Q: The target is a thioesterase domain-containing protein from Alphaproteobacteria: MPSWGNILKRIEKGEMEKAPPHVTALNLYAGKLTVLEPGRIRYDWPVDPAYMNPVAVFGGYLATLADQTCSFALMTMLKDDQNFTTVDLQMHFFRPVTEGVLACEGHVLNVSKTQAYVEAVFTNGDGKLALKARAVERIIPA

The starting nanobody, numbered sequentially along its chain, is: QVQLVETGGGLVQPGGSLRLSCTASGFDFDFYLMTWYRQAPGKQRELVAVINGDGDQTNYTDSVRGRFTISRDNTKNMVYLQMNSLKPEDTAVYYCNVRPSDSWGQGTQVTVSS

In silico complex, binder last:
Amino acid sequence: MPSWGNILKRIEKGEMEKAPPHVTALNLYAGKLTVLEPGRIRYDWPVDPAYMNPVAVFGGYLATLADQTCSFALMTMLKDDQNFTTVDLQMHFFRPVTEGVLACEGHVLNVSKTQAYVEAVFTNGDGKLALKARAVERIIPA
Amino acid sequence: QVQLVETGGGLVQPGGSLRLSCTASGFDFDFYLMTWYRQAPGKQRELVAVINGDGDQTNYTDSVRGRFTISRDNTKNMVYLQMNSLKPEDTAVYYCNVRPSDSWGQGTQVTVSS
């Protein structure tokens, strides 16, 4: 049974030794969790050129970050006897991400016993909107 | 356009009570999680309490747990903060907010002083 509070505190401290395998495989530990409160998180991700195509950071990787950002936000609202799975993730890309530190904010819009609605908003280092994502999560027994 | 109007603040003695109200408009109120924040002079705004759309899940910052109660009335588009056993450390401007909006009202001043 995961302890969501302990997992989030380890992420905030940068302690990723016992992270799920996908975190390491997808290099999702590279950013820093700078806001952590019930229903709201901020994750600052330094742009890594390894994930760029000739134009910008690969959109699929930004979707991976958005999925993580939504998941972190939801985890702040979950009890230890709950788990979740993503049943919808929608992405709208407004501006390329090419350099600097990407501010990845996650917000729980609402949560019930069986579903959660979460939004991710990514802002480039110049303060301009890069993308928005909306996730629907199904809440299931742990 | 999101509009949030906080009322009910005032001057109260330590140990006293106040009930804050927030009237919300410009969004589908009963869908959204609502929050109270507070900001003391010279400090960053901090979360106080959170309530989900249905009103059956709440969360509180540790310093107010057991003393403050967040509630909502979805028929009136209002969120409340019942504040009991007030302490001088609770002195602040209190704001309600809706996630993920960055729109803020003027807030309501709560002062706890002898």

A: All structures and binding effects here come from computation rather than measurement.

Q: Is predicted binding worse or better with L33V, in the binder's CDR1?

A: Worse. Leu33 rests against target Met77 and Val108, and its backbone hydrogen-bonds to that of target Leu109. Valine keeps the bond and Met77 but trades Val108 for Leu109. The shorter side chain probably fills this hydrophobic spot less well. The starting design remains the parent.

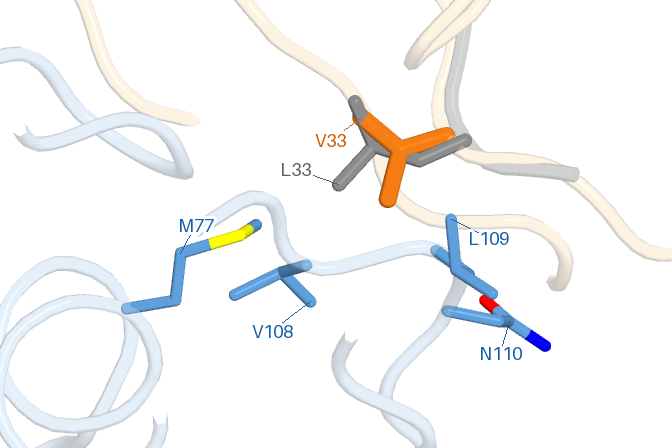
L33V with target Met77, Val108 and Leu109, showing the old side chain in gray, the new one in orange and target residues in blue. These views use one predicted model apiece and draw its polar contacts as dashes; a bond that most other predictions lack is treated as absent in the text.

Q: Describe the predicted binding consequence of Y32N, also in CDR1.

A: Decline. The ring of Tyr32 lies against target Leu109, whereas asparagine only grazes Leu109 and Asn110. A small polar amide is likely a poor cover for a leucine.

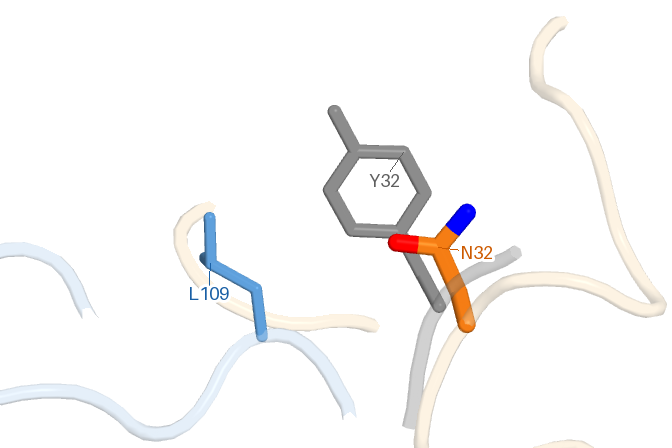
Y32N beside target Leu109.

Q: Judge the Y32W variant: does predicted binding drop?

A: Yes, it drops. Tryptophan still meets target Leu109. Elsewhere, binder Gln57 gains a hydrogen bond to the backbone of target Ser112, while binder Pro100 loses target His107. The larger ring may shift the fit.

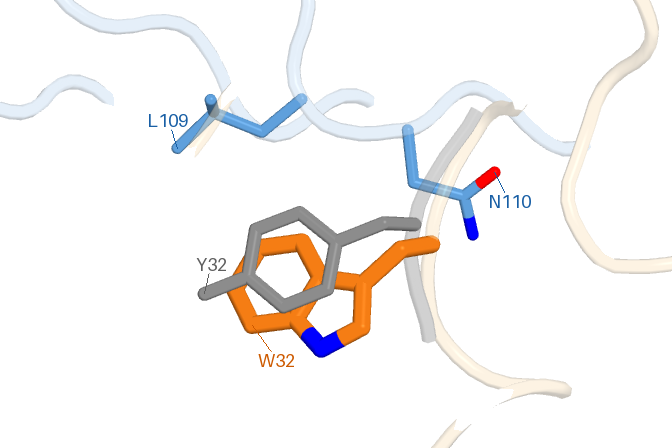
Y32W with target Leu109 and Asn110.

Q: For modelled binding, is D54E in CDR2 an upgrade or a downgrade?

A: Neither; a sideways move. Asp54 only brushes target Ser112, and glutamate finds no lasting partner, so little seems to depend on either. The parent keeps aspartate.

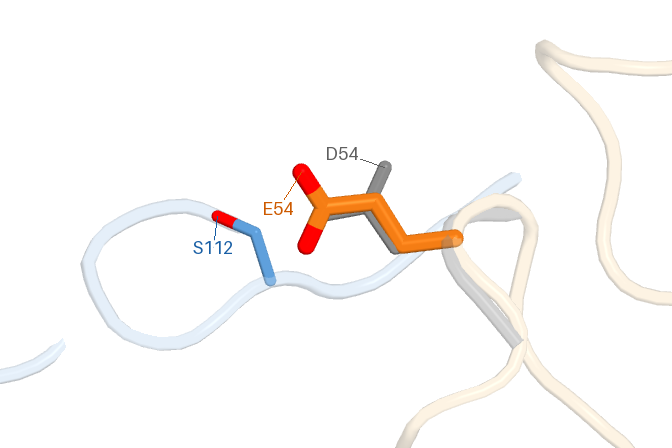
D54E near target Ser112.

Q: Say what F31V, in CDR1, does to the predicted interaction.

A: It loosens it greatly. Phe31 lies against target Asn110 and Tyr117, with a backbone hydrogen bond to Asn110. The valine variant cannot be placed reliably on the target, so its contacts are unknown, but the ring's broad surface is probably missed.

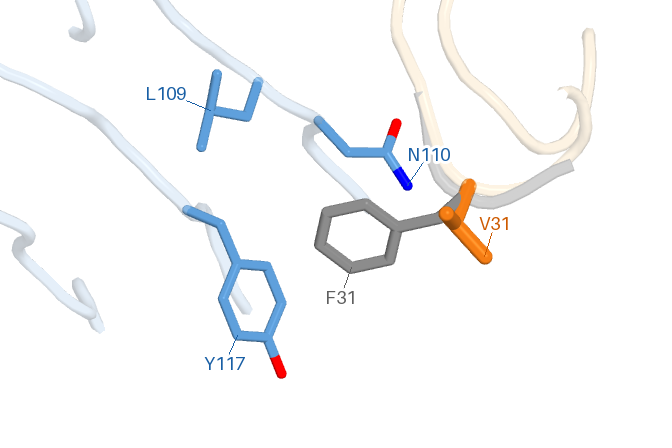
F31V with target Leu109, Asn110 and Tyr117.

Q: Is predicted binding worse or better with V50F/G53R, both in CDR2?

A: Much worse. In the parent, Val50 lightly touches target Pro38 and Met77, and the backbone of Gly53 hydrogen-bonds to target Asn110. The variant has no dependable bound arrangement. Both replacements add bulk and could crowd the interface, but their effects cannot be separated.

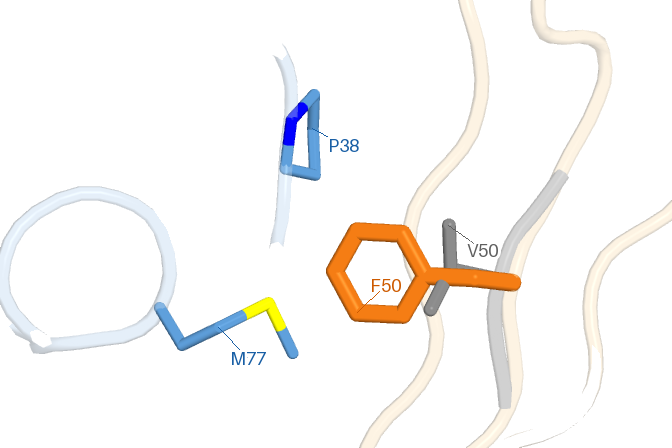
V50F laid onto the parent's pose, near target Pro38 and Met77.

Q: What is the computed binding consequence of R99P, in CDR3?

A: Improvement. Arg99 forms a salt bridge with target Glu37, hydrogen-bonds to the backbone of Pro38 and Gly39, and leans on Gly39 and Arg40. Proline gives all that up to rest against target Leu109, which binder Leu33 now also touches. Hydrophobic contact and a stiffer loop may outweigh polar bonds that compete with water. This variant becomes the parent.

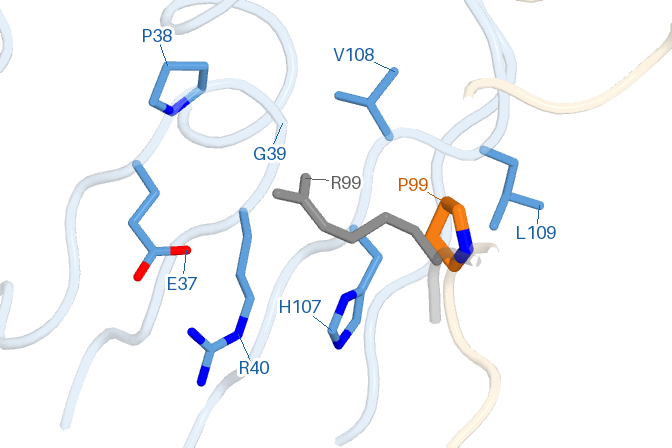
R99P with target Glu37, Pro38, Gly39, Arg40 and Leu109.

Q: Judge the L33Y variant: does predicted binding drop?

A: Yes, steeply. The parent's Leu33 meets target Leu109 through both side chain and backbone. With tyrosine, no trustworthy complex emerges; the ring is plausibly too large for the space.

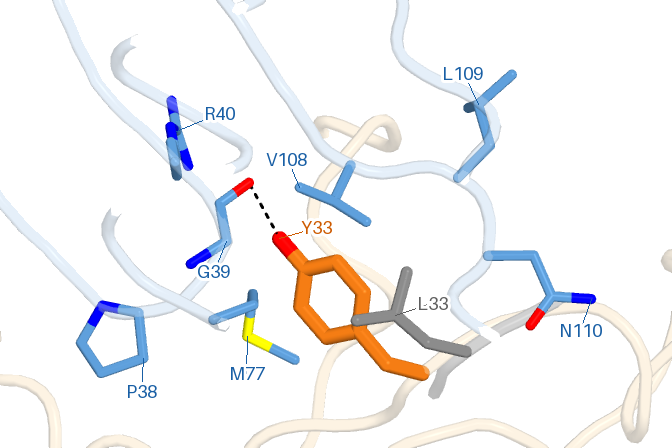
L33Y with target Met77, Val108 and Leu109.

Q: Is Q57I, in CDR2, an upgrade or a downgrade for predicted binding?

A: An upgrade. Gln57 only skims target Val111, Ser112 and Lys113. Isoleucine settles against Val111 and Ser112, although binder Leu33 loses its side-chain contact with target Leu109. A branched hydrophobic group appears to suit the surface around Val111. Ile57 joins Pro99 in the parent.

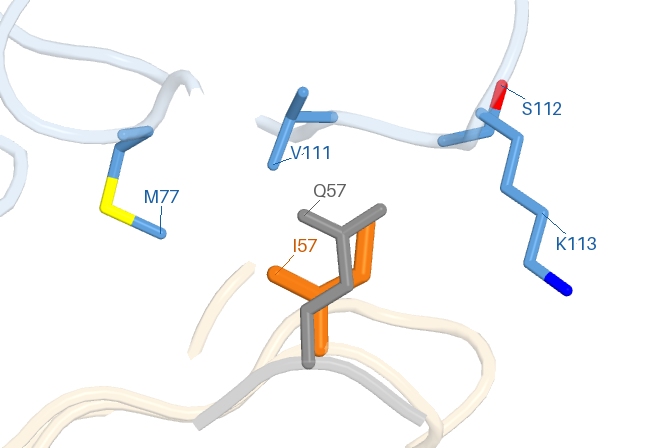
Q57I with target Val111, Ser112 and Lys113.

Q: Say what I57L/P99L does to the modelled interaction.

A: It loosens it sharply. Leu57 gives up isoleucine's close fit with target Val111 and Ser112, merely grazing Met77 and Val111. Leu99 leaves proline's partner, target Leu109, for Arg40 and His107. Both positions stay hydrophobic, so shape seems to matter, though either replacement could be responsible.

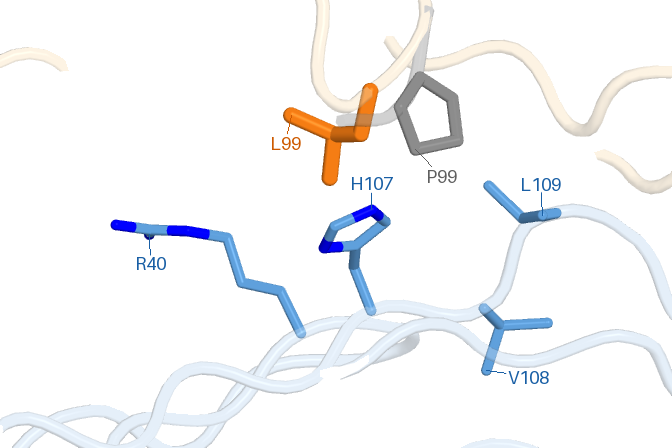
P99L with target Arg40, His107 and Leu109.

Q: Is computed binding worse or better with G53H/P99L?

A: Far worse. In place of glycine's backbone bond to target Asn110, His53 hydrogen-bonds to Asn110 and the Val111 backbone and presses against Asn110 and Ser112. Leu99 swaps target Leu109 for Arg40. Binder Asn59 gains a hydrogen bond to the backbone of target Thr76, while binder Phe31 loses target Tyr117. The lost hydrophobic contacts may outweigh the new bonds, but neither replacement is tested alone.

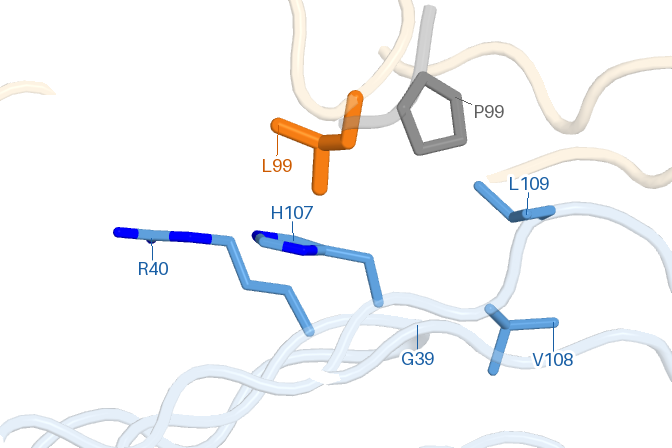
P99L with target Gly39, Arg40 and Leu109.

Q: Give a verdict on the predicted binding consequence of L33Y/G53Q.

A: Decline, and a large one. The parent's Leu33 touches target Val108, and the backbones of Leu33 and Gly53 bond to target Leu109 and Asn110 respectively. The variant's placement is too uncertain to read contacts from. L33Y is already very damaging alone in an earlier parent, so this says little about glutamine.

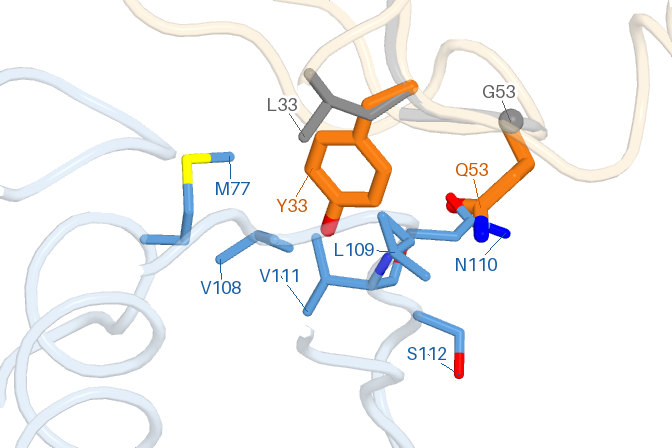
L33Y/G53Q laid onto the parent's pose, near target Val108, Leu109 and Asn110.

Q: Judge D30S/N59V, in CDR1 and CDR2: does predicted binding drop?

A: No, it climbs. Neither aspartate nor serine at binder position 30 holds a contact with the target. Val59 keeps asparagine's contact with target Pro38 and adds Met77, while binder Leu33 regains its side-chain contact with target Leu109. Valine plausibly suits these nonpolar partners, but the credit belongs to the pair. Both replacements enter the parent.

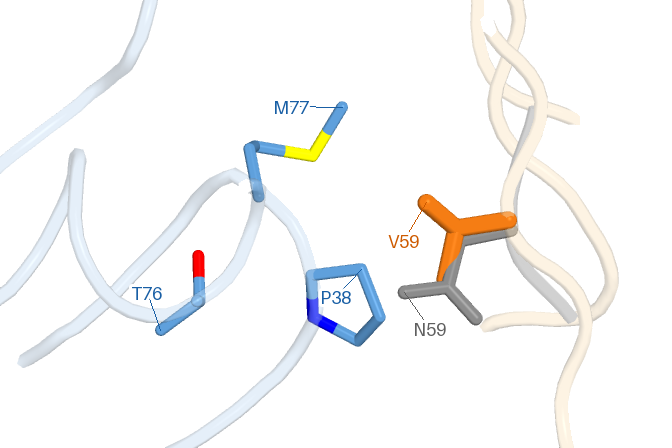
N59V with target Pro38, Thr76 and Met77.

Q: For expected binding, is L33F an upgrade or a downgrade?

A: A major downgrade. Phenylalanine preserves the backbone bond with target Leu109, but its ring lies against Gly39 and Met77 instead of leucine's partners, Val108 and Leu109. Taken with valine and tyrosine, this suggests a site sized for leucine.

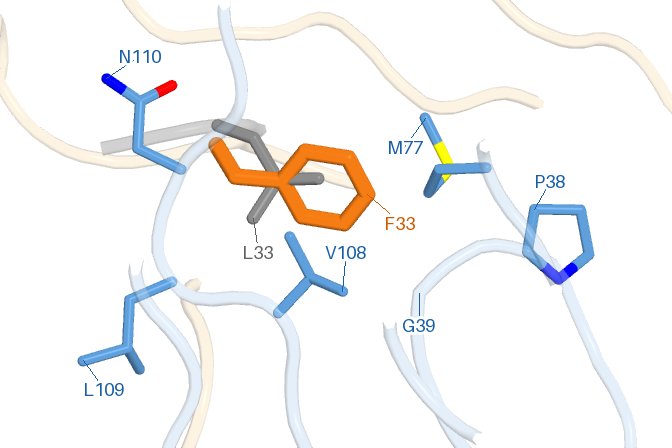
L33F with target Gly39, Met77, Val108 and Leu109.

Q: Say what Y32F does to the predicted interaction.

A: Nothing notable; the interaction holds. Phenylalanine covers target Leu109 as tyrosine does, suggesting that the six-membered ring matters and the hydroxyl is dispensable. Tyr32 stays in the parent.

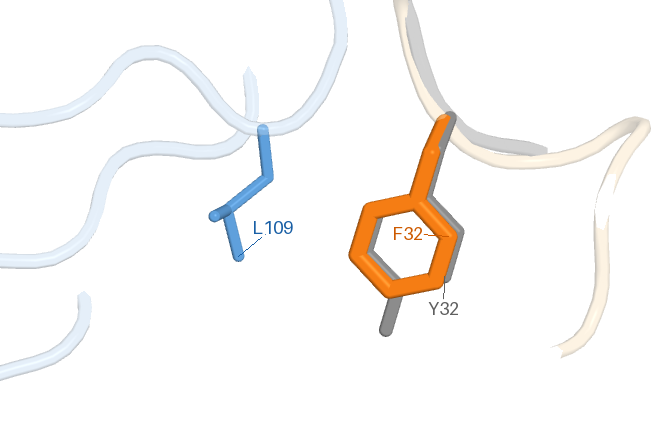
Y32F beside target Leu109.

Q: Is predicted binding worse or better with G53H/I57N?

A: Considerably worse. His53 sits against target Asn110 and Ser112 but lacks glycine's backbone bond to Asn110. Asn57 loses isoleucine's hold on target Val111 and Ser112 and just brushes Met77. Binder Phe31 gains target Leu109, while binder Val59 loses Met77. Added bulk at 53, lost hydrophobic contact at 57, or both could explain it.

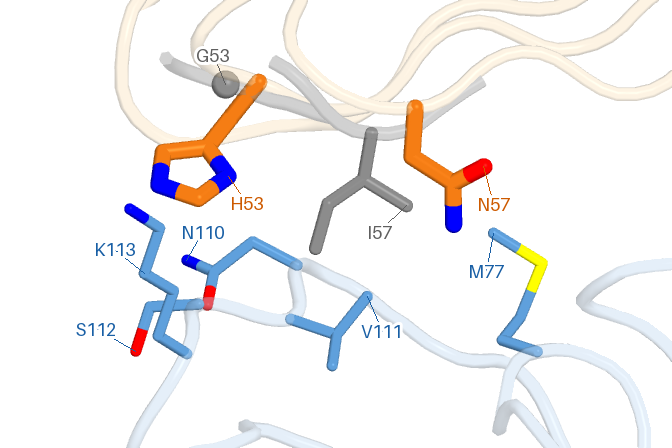
G53H/I57N with target Met77, Asn110, Val111 and Ser112.

Q: Which design is best overall?

A: The one carrying D30S/Q57I/N59V/R99P, predicted to bind far better than the starting design, with a confidently modelled interface: QVQLVETGGGLVQPGGSLRLSCTASGFDFSFYLMTWYRQAPGKQRELVAVINGDGDITVYTDSVRGRFTISRDNTKNMVYLQMNSLKPEDTAVYYCNVPPSDSWGQGTQVTVSS

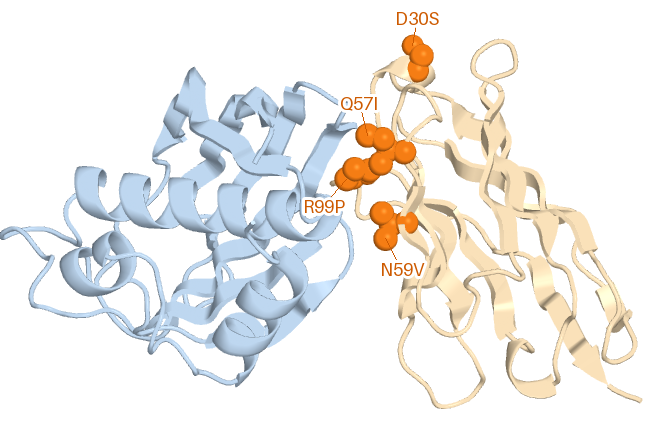
The final complex, with the target pale blue, the binder pale orange and side chains that differ from the start as orange spheres.

Q: What does this target want from a binder?

A: The predictions favor close, largely hydrophobic cover of the target strand from His107 to Val111, held by hydrogen bonds from binder positions 31, 33, 52 and 53. On the binder, that means phenylalanine at 31 against target Asn110 and Tyr117, tyrosine or phenylalanine at 32 over Leu109, and leucine at 33 against Val108 and Leu109. Proline is favored at 99, where it joins binder Pro100 on target Leu109, and isoleucine at 57, against target Val111 and Ser112.

Beside that strand, binder Leu47, Val50 and Val59 cover target Pro38 and Met77, with Val59 supported only together with Ser30. Binder Tyr37 hydrogen-bonds to target Glu37.

The predictions argue against valine at binder position 31, asparagine or tryptophan at 32, and valine or the aromatic rings tried at 33. Glycine is the safest choice at 53: every variant enlarging it fares much worse, though each carries a second replacement. The same caveat applies to avoiding phenylalanine at 50, leucine or asparagine at 57, and leucine at 99. Overall, side chains that fit the surface are favored over extra bulk or extra polar bonds.